# Mutations at the interface between an antibody Fv and a Flavobacterium DUF1795 protein

The starting design is an antibody Fv with no well-defined predicted placement on its target, a DUF1795 domain-containing protein from Flavobacterium. All structures and effects described here come from a model's prediction and rating of the interface, not from measurement.

Target sequence: MEVNYAALKIAVPENYIAKSEFEIGNDLFSAQSMYLSSEMFYSNIKDQILAQMESQLPLTEIGTVTFKSKGEGFSGKKYKVNDYGYVIYASGIVNKQSLILNLGFRKEPKSNDDLDGLMKNFILF

Starting design: VH: QVQLQESGGDLVKPGGSLRLSCAASGFTFSGYAMNWVRQAPGKGLEWLSSIGRKGSLTNYADSVKGRFTISRDNAKNSLYLQMNSLRAEDTAVYYCARLKFYDYFHYYFDYWGQGTLVTVSS VL: QSALTQPPSASGSPGQSVTISCTGTSSDVGRFYSVSWYQQHPGKAPKLMIYEVSERPSGVPDRFSGSKSGNTASLTVSGLQAEDEADYFCSSYAIIIPLVFGGGTKLTVL

Folding the sequences together gives this model.
């Protein structure tokens, strides 16, 4: 099974499920891709979406983050989600497509050694 | 048993104001984001506003932004909607709804009140 | 704000199955991350029947099932009973708007 990430094909390993064309995960990791027009990407819409998430979800900000996704620079914030796990909310441009990545982790990744092969399609420190 | 009960619906003239209340019981109210949703007669459901657990983060549908204000009092287990500059198109049954998140990114309304009717008419 | 599209009505005879669709527009990226279905009897509050596309809350009969394919979610009610006659609303969220509802489907049991 394959999914598209910024019009790039990603093979779905047997231990993962493609929940939709925009979301892939298992019990340890989830990646959600939200594509924006260039106008929306360079506006305050990303901050508005994040504020909505913060109003509706039990997030605690724990820092900022930068990483590469398919070689392109992403920046954003890290959150602890109650006692459930961790979320990275970041934005960047991959293959000429502007997007927000929401990455959920059961355990906070500290380095590339904490990432499996599928995770590395979305995030490399 | 989770219960939500709206009150304060009334007949008002255009341009008037009204304050709705939602009394919560049977759960830890301060642990949940809360929402208002309305349903015009014979029509579907329209989300209006959300408020975070602490009451400091709010969001509004464009149709009510600037006219409606959501608030909560966690000590009284109560949710409020202040409605100003009312229009005929605001005529609806108004529901409060509890937001439940499933995991990192997914949420839904697991409990609803019975609703309170607001009629805006000359 | 974009709406989810549902057929305005559906019908079936007791014991049969009926499927109600819920379709987002192509401009509403991410609309189907959290598809839920609500049942509403006349004069009553909505009741959650399905969450996360296919999950049933405790107390909802297993004759209610949900699925999704592409940009279309479906609610299937099998073994129709008279008490299933109600309005059914789908819900999901859009990138900018936290939650959107479909226009509703009136299910009639013949």
């Amino acid at each position: 099974m394959e999914v598209n990430y910024a019009a790039l094909k990603i093979a779905v390993p047997e231990n993962y499920i493609a929940k939709s064309e925009f979301e892939i995960g298992n019990d340890l990791f989830s990646a959600q891709s939200m594509y924006l027009s260039s106008e929306m990407f360079y506006s305050n819409i990303k901050d508005q979406i994040l504020a909505q998430m913060e109003s509706q979800l039990p997030l605690t900000e724990i820092g900022t983050v930068t990483f590469k996704s398919k070689g392109e620079g992403f920046s954003g914030k890290k959150y602890k989600v109650n006692d459930y796990g961790y979320v990275i909310y970041a934005s960047g441009i991959v293959n000429k497509q502007s997007l927000i990545l929401n990455l959920g982790f059961r355990k906070e990744p500290k380095s590339n050694d904490d990432l499996d092969g599928l995770m590395k399609n979305f995030i490399l420190f | 048993q989770v219960q939500l009960q709206e009150s304060g619906g009334d007949l008002v003239k255009p341009g008037g104001s009204l304050r709705l209340s939602c009394a919560a019981s049977g759960f830890t109210f301060s642990g949940y984001a809360m929402n208002w949703v309305r349903q015009a007669p014979g029509k579907g459901l329209e989300w209006l506003s959300s408020i975070g657990r602490k009451g400091s983060l709010t969001n509004y549908a464009d149709s009510v932004k600037g006219r409606f204000t959501i608030s909560r009092d966690n000590a009284k287990n109560s949710l409020y909607l202040q409605m100003n500059s009312l229009r005929a198109e605001d005529t609806a049954v108004y529901y409060c709804a509890r937001l439940k998140f499933y995991d990192y990114f997914h949420y839904y309304f697991d409990y609803w009140g019975q609703g309170t009717l607001v009629t805006v008419s000359s | 704000q974009s709406a989810l599209t549902q057929p305005p009505s559906a019908s079936g005879s007791p014991g049969q199955s009926v499927t109600i669709s819920c379709t987002g527009t192509s401009s509403d990226v991410g609309r189907f991350y959290s598809v839920s279905w609500y049942q509403q009897h006349p004069g009553k509050a909505p009741k959650l029947m399905i969450y996360e596309v296919s999950e049933r809350p405790s107390g909802v009969p297993d004759r209610f099932s949900g699925s999704k394919s592409g940009n279309t979610a479906s609610l299937t009610v099998s073994g129709l009973q008279a008490e299933d006659e109600a309005d059914y609303f789908c819900s999901s969220y859009a990138i900018i708007i936290p939650l959107v509802f479909g226009g509703g489907t009136k299910l009639t049991v013949l």

Residues are numbered sequentially along each chain, not by an antibody convention. Each round mutates the parent, meaning the best design so far, and is compared with it.

## CDR-H3 and the loops around it

Round 1 combines heavy-chain Y104K with light-chain I95L + I96Y, and the variant ranks lower. An aromatic ring in CDR-H3 gives way to a flexible, positively charged side chain, while two hydrophobic residues in CDR-L3 change shape. Neither design is placed reliably, so contacts cannot explain the difference. The starting design remains the parent.

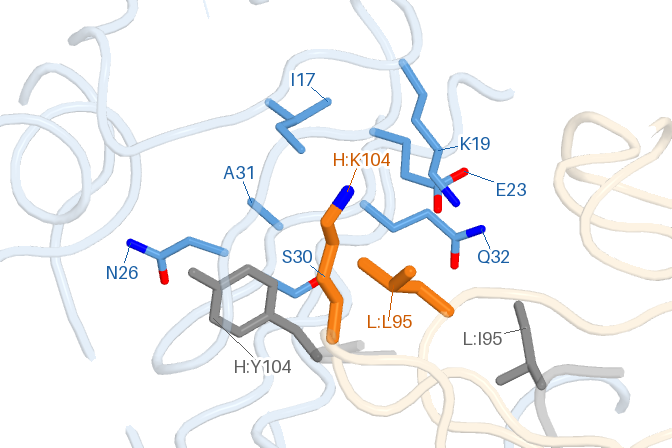
Heavy-chain Y104K and light-chain I95L near target Lys19, Glu23 and Gln32, with the old binder laid onto the new pose (old side chains gray, new ones orange, target residues blue). Each close-up shows one of several predicted models, with close polar atoms joined by dashes; the discussion ignores those that don't recur across predictions.

In round 2, heavy-chain N35D + L99I + F105I has a negative predicted effect. The mutations add an acid to CDR-H1 and two β-branched side chains to CDR-H3, one at the cost of a ring. The placement is still uncertain and offers no explanation, and the mutations are dropped.

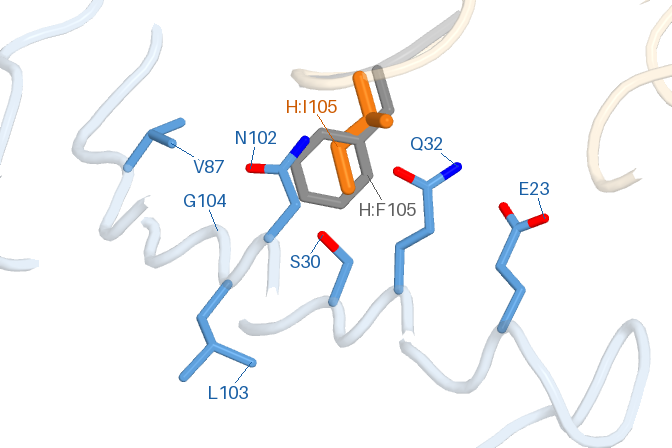
Heavy-chain F105I with target Ser30, Gln32, Val87 and Asn102.

Round 3 introduces heavy-chain R53T + K100Q + Y104W and ranks higher. The Fv now takes a defined pose, in which heavy-chain Trp104 lies against target Leu28, Phe29, Ser30, Tyr84, Gly104, Phe105 and Arg106. A broad indole ring plausibly suits this patch, which is formed largely by strands and includes several nonpolar and aromatic residues. Heavy-chain Thr53 and Gln100 make no consistent contact with the target.

Tryptophan is thus the most visible candidate for the gain, although removing two positive charges may also matter. All three mutations are carried forward in the new parent.

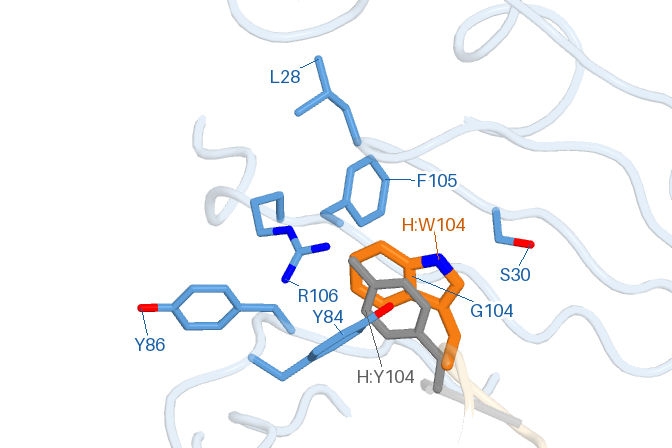
Heavy-chain Y104W with target Leu28, Ser30, Tyr84, Phe105 and Arg106.

## Contacts of CDR-H3 and CDR-L1

Round 4 pairs heavy-chain Y107N with light-chain R31I, and the modelled interaction is essentially unchanged. In the parent, heavy-chain Tyr107 hydrogen-bonds to target Gln52 and rests on target Gln56 and Leu57, while light-chain Arg31 lies against target Phe22. Neither replacement keeps a stable contact.

The pose also shifts. Heavy-chain Ser50 and Gly52 lose their hydrogen bonds to target Ser55, heavy-chain Phe101 trades target Tyr84 for Met53 and Gln56, and heavy-chain Asp103 gains a hydrogen bond to target Gln32. The new contacts may offset the lost ones. The parent is retained.

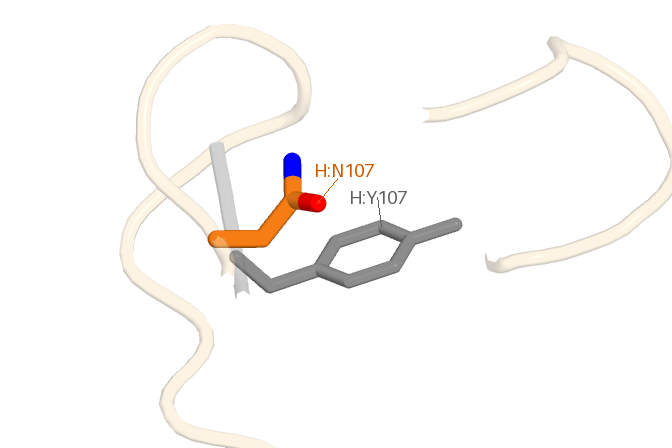
Heavy-chain Y107N, with the old binder laid onto the new pose and no target residue close enough to be drawn.

With heavy-chain W104L + Y107L and light-chain L99N, the round 5 variant is less likely to bind, by the model. It adopts a different pose, where heavy-chain Leu104 meets target Gln32, Met34 and Asn102 in place of the patch that tryptophan covers, and makes a backbone hydrogen bond to that glutamine. Heavy-chain Leu107 holds none of the tyrosine's contacts, and light-chain Asn99 loses a marginal contact with target Gln52. Removing both rings probably leaves too little to hold the parent's orientation. The variant is set aside.

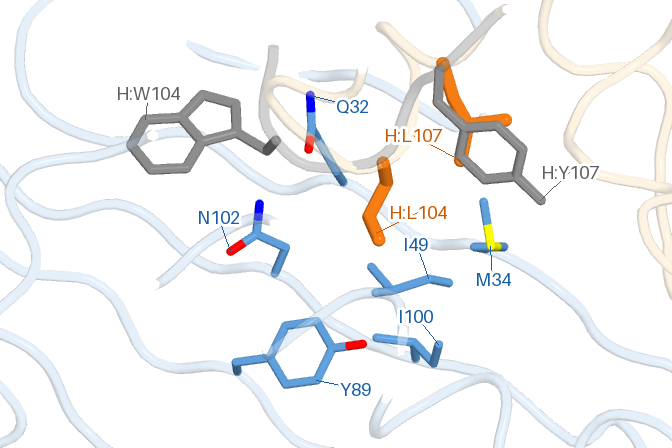
Heavy-chain W104L + Y107L with target Gln32, Met34, Ile49 and Asn102, the old binder laid onto the new pose.

Round 6, heavy-chain T53G with light-chain D28Q + R31S, ranks far lower. In the parent, light-chain Asp28 touches target Met40 and light-chain Arg31 touches target Phe22, whereas the variant cannot be placed reliably. Serine may be too short to cover the phenyl ring as arginine's long chain can. Glycine could also loosen CDR-H2, even though the threonine it replaces has no lasting contact. The parent stands.

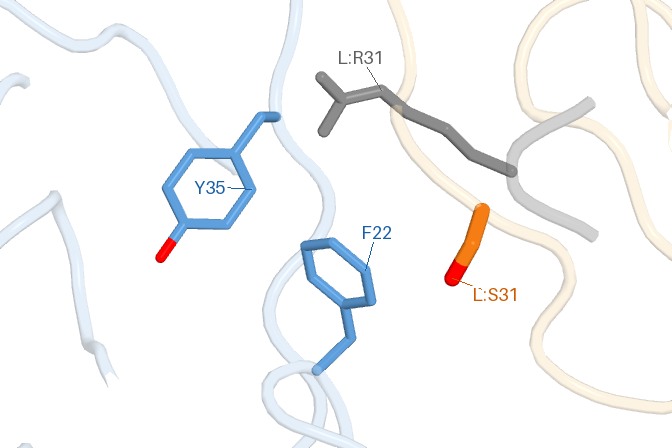
Light-chain R31S with target Phe22 and Tyr35.

## The middle of CDR-H3 and the target's strands

In round 7, heavy-chain D103V with light-chain D28M + I96M makes the modelled interaction much weaker. The parent's heavy-chain Asp103 forms a salt bridge with target Lys19 but also sits near the like charge of target Glu23. Valine removes the attraction along with any repulsion. The methionines replace light-chain residues that touch target Met40 and Ile45, and no clear pose survives. The lost salt bridge is a plausible cause, though not an isolated one, and nothing is carried forward.

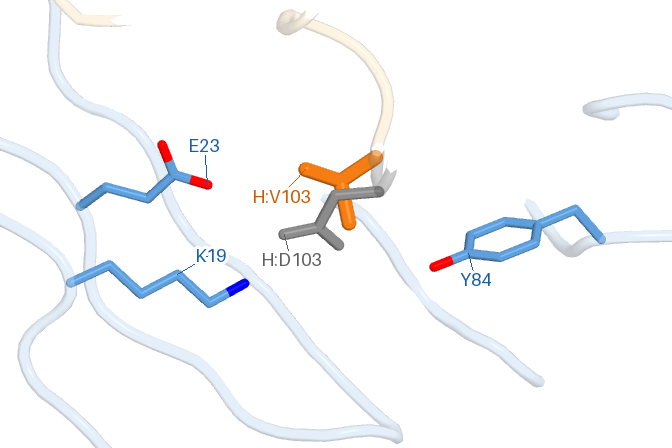
Heavy-chain D103V with target Lys19, Glu23 and Tyr84, the variant laid onto the parent's pose.

The predicted effect of heavy-chain S50L + D103V + W104N in round 8 is strongly negative. Heavy-chain Ser50 in the parent hydrogen-bonds to target Ser55 and fits against target Gln56, where leucine would add bulk without a hydroxyl. The acid that pairs with target Lys19 and the broad indole are removed as well. With three contact points altered together, the loss of a defined pose cannot be assigned to any one of them. The parent is kept.

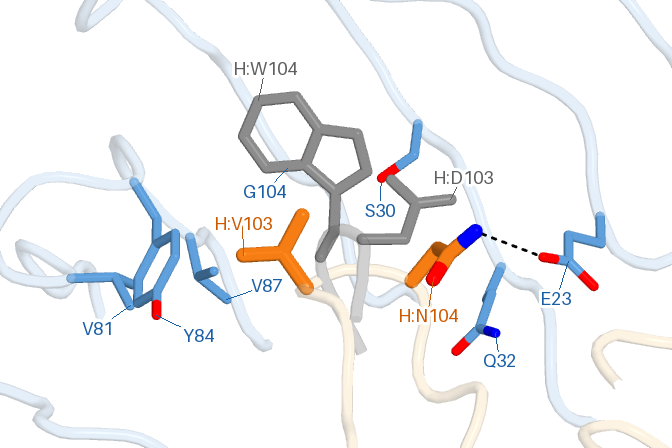
Heavy-chain D103V + W104N with target Glu23, Ser30, Tyr84 and Val87.

Round 9 tests heavy-chain D103F + F105K, which ranks lower and is not kept. In the parent, heavy-chain Phe105 lies across target Ser30, Gln32, Val87, Asn102, Leu103 and Gly104. This uncharged strand surface offers little to compensate for burying a lysine, and phenylalanine at heavy-chain position 103 cannot form the salt bridge. Both explanations are inferred from the parent, because the variant's placement is uncertain.

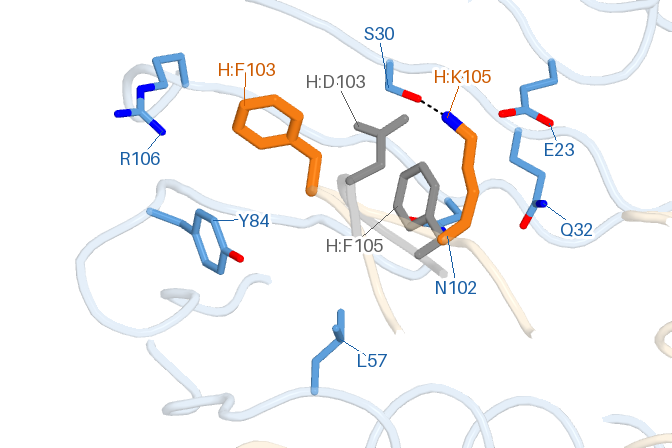
Heavy-chain D103F + F105K with target Glu23, Ser30, Gln32, Tyr84 and Asn102.

Heavy-chain G31A + D103L, in round 10, leaves the Fv much less likely to bind, by the model. The pose is again unresolved, and the parent stays. Heavy-chain Gly31 has no persistent target contact in the parent, so suspicion falls mainly on replacing the partner of target Lys19 with a hydrophobic residue. An effect of alanine on the shape of CDR-H1 cannot be excluded.

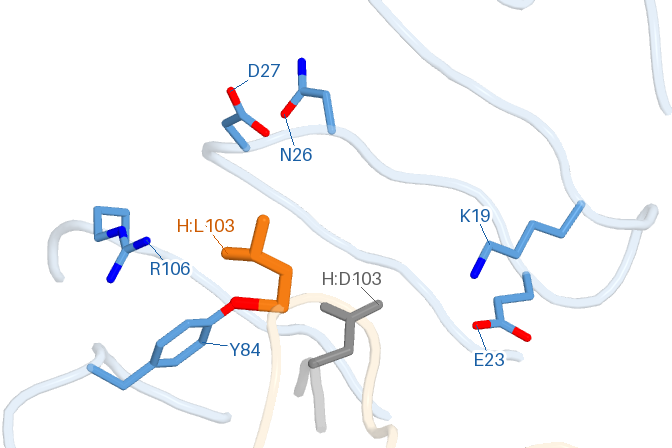
Heavy-chain D103L with target Lys19, Glu23, Asn26 and Tyr84.

Round 11 joins heavy-chain D103Y + Y107W to light-chain Y33H, and the modelled interaction gets weaker. Besides removing the salt bridge, these mutations replace the heavy-chain tyrosine that hydrogen-bonds to target Gln52. They also shorten light-chain Tyr33, which in the parent contacts target Phe22, Gln32 and Met34 and hydrogen-bonds to the backbone of target Ser33. The variant has no settled pose, suggesting that aromatic character alone does not stand in for these interactions. It is discarded.

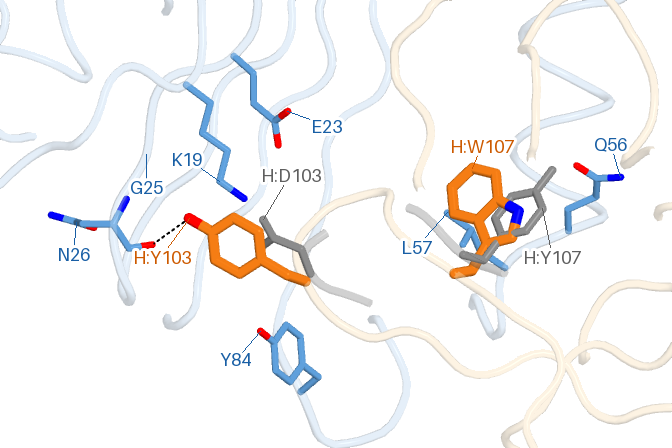
Heavy-chain D103Y + Y107W with target Lys19, Glu23, Gln56 and Leu57.

In round 12, heavy-chain F105L with light-chain Y93S + P98D ranks far lower. Leucine is hydrophobic but lacks the flat face that phenylalanine presents to the target's strands. In the parent, light-chain Pro98 rests on target Gln52, which light-chain Tyr93 only grazes. Replacing the proline and tyrosine may reshape CDR-L3, but the variant gives no dependable pose to confirm this. The parent is unchanged.

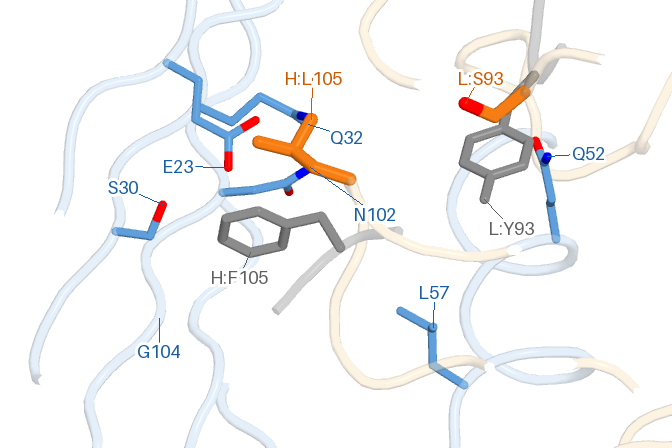
Heavy-chain F105L and light-chain Y93S with target Ser30, Gln32, Gln52 and Asn102, the variant laid onto the parent's pose.

## Around target Gln56, Phe22 and Tyr84

Round 13 combines heavy-chain L99T with light-chain R31Y, and the modelled interaction becomes much stronger. Where heavy-chain Leu99 simply touches target Gln56, threonine forms a hydrogen bond, giving this polar helix residue a polar partner. Light-chain Tyr31 keeps arginine's contact with target Phe22 but offers a neutral aromatic ring, probably a better match.

Elsewhere, heavy-chain Asn59 gains packing and a hydrogen bond with target Gln52, while light-chain Tyr33 loses its contact with target Phe22 and its bond to the target Ser33 backbone. The share of each mutation is unknown, and both pass into the new parent.

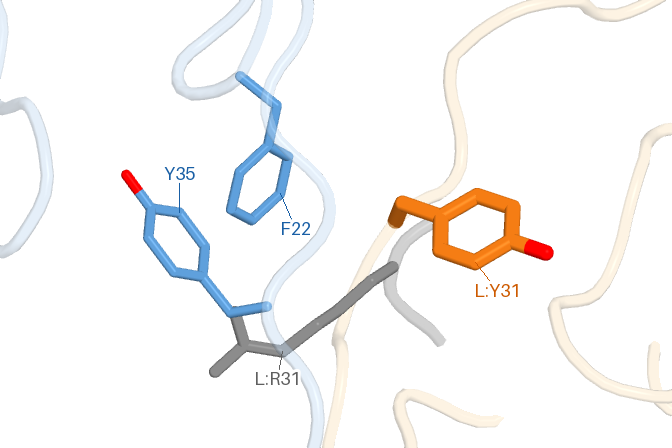
Light-chain R31Y with target Phe22 and Tyr35.

For heavy-chain T58Q + W104L in round 14, the predicted effect is strongly negative. Heavy-chain position 58 only brushes the target helix before and after mutation. Heavy-chain Leu104 still touches target Tyr84 and Gly104 and picks up Val81 and Val87, but it gives up target Leu28, Phe29, Ser30, Phe105 and Arg106. Packing is also lost between heavy-chain Asp103 and target Tyr84, and between heavy-chain Tyr107 and target Leu57. Leucine's poorer coverage of the patch seems the likelier cause. Neither mutation is kept.

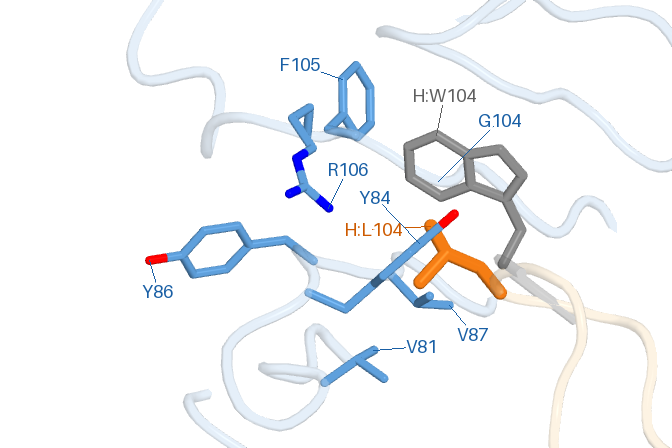
Heavy-chain W104L with target Val81, Tyr84, Val87 and Gly104.

Round 15, heavy-chain F101Q + W104F, ranks lower. Heavy-chain Phe104 reaches every target residue that tryptophan does, plus Val87. Heavy-chain Gln101, however, retains only target Leu57 from a nonpolar patch that also includes Pro58, Val81 and Tyr84. Heavy-chain Ser50 gains a hydrogen bond to target Gln56 and heavy-chain Phe105 reaches target Tyr89, while heavy-chain Asp103 leaves target Tyr84 and light-chain Ile96 leaves target Ile45. The contacts point mainly to F101Q, although they do not show that W104F is harmless. The parent is retained.

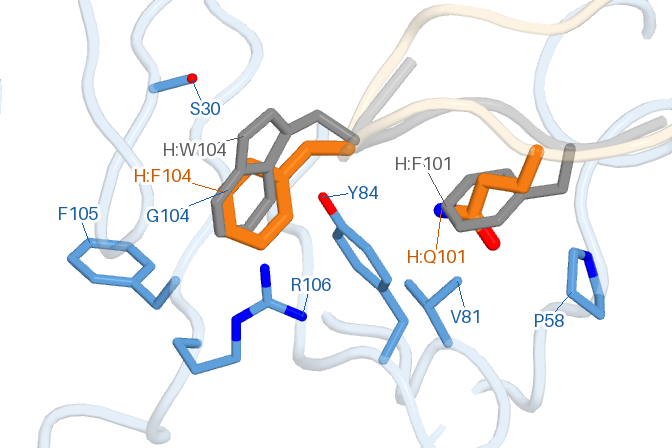
Heavy-chain F101Q + W104F with target Pro58, Val81, Tyr84 and Arg106.

In round 16, heavy-chain T99H + D103M + F105S is far less likely to bind, by the model. Heavy-chain His99 touches target Gln56 without threonine's hydrogen bond. Heavy-chain Met103 exchanges the salt bridge for contact with target Asn26 and a backbone hydrogen bond to target Tyr84. Heavy-chain Ser105 replaces broad packing on the strands with a hydrogen bond to target Gln32.

The target helix also loses partners: Gln56 parts from heavy-chain Ala33 and Asn35, and Ser55 loses its bond to heavy-chain Ser50. New contacts, including a salt bridge from light-chain Glu52 to target Lys19, apparently do not compensate, and the mutations are dropped.

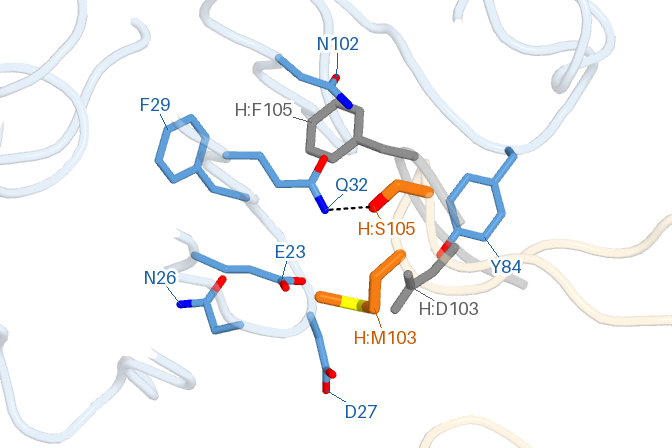
Heavy-chain D103M + F105S with target Glu23, Asn26, Gln32 and Tyr84.

## The interface as a whole

The best design is that of round 13, carrying heavy-chain R53T + L99T + K100Q + Y104W and light-chain R31Y. It ranks far higher than the starting design, and its interface is predicted with confidence.

Final design: VH: QVQLQESGGDLVKPGGSLRLSCAASGFTFSGYAMNWVRQAPGKGLEWLSSIGTKGSLTNYADSVKGRFTISRDNAKNSLYLQMNSLRAEDTAVYYCARTQFYDWFHYYFDYWGQGTLVTVSS VL: QSALTQPPSASGSPGQSVTISCTGTSSDVGYFYSVSWYQQHPGKAPKLMIYEVSERPSGVPDRFSGSKSGNTASLTVSGLQAEDEADYFCSSYAIIIPLVFGGGTKLTVL

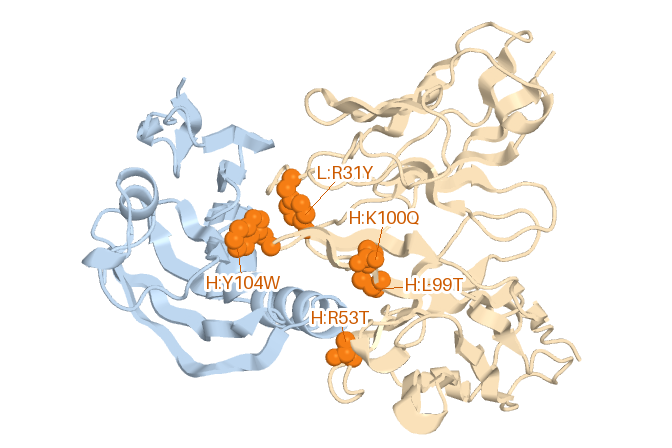
The whole final complex, with the target pale blue, the binder pale orange and the side chains that differ from the start as orange spheres.

The predictions favor a CDR-H3 that lays aromatic rings across the target's strands and adjoining loops: tryptophan at heavy-chain position 104 and phenylalanine at positions 101 and 105. Among these rings they favor heavy-chain Asp103, paired with target Lys19 despite the nearby target Glu23.

Along the target helix, the favored partners form hydrogen bonds. Heavy-chain Thr99 and Asn35 engage target Gln56, heavy-chain Ser50 and the Gly52 backbone engage target Ser55, and heavy-chain Asn59 and Tyr107 engage target Gln52, although one shifted pose does without that tyrosine. Nonpolar packing completes the site, with light-chain Tyr31 on target Phe22 and light-chain Val29, Ile95 and Ile96 together covering target Leu36, Met40, Ile45 and Ile49.

The predictions disfavor variants that put an uncharged residue at heavy-chain position 103, remove the ring at heavy-chain position 101, 104 or 105, or place larger side chains at heavy-chain positions 50 and 99. Because every mutation is tested alongside others, these preferences are inferences from contacts and recurring patterns.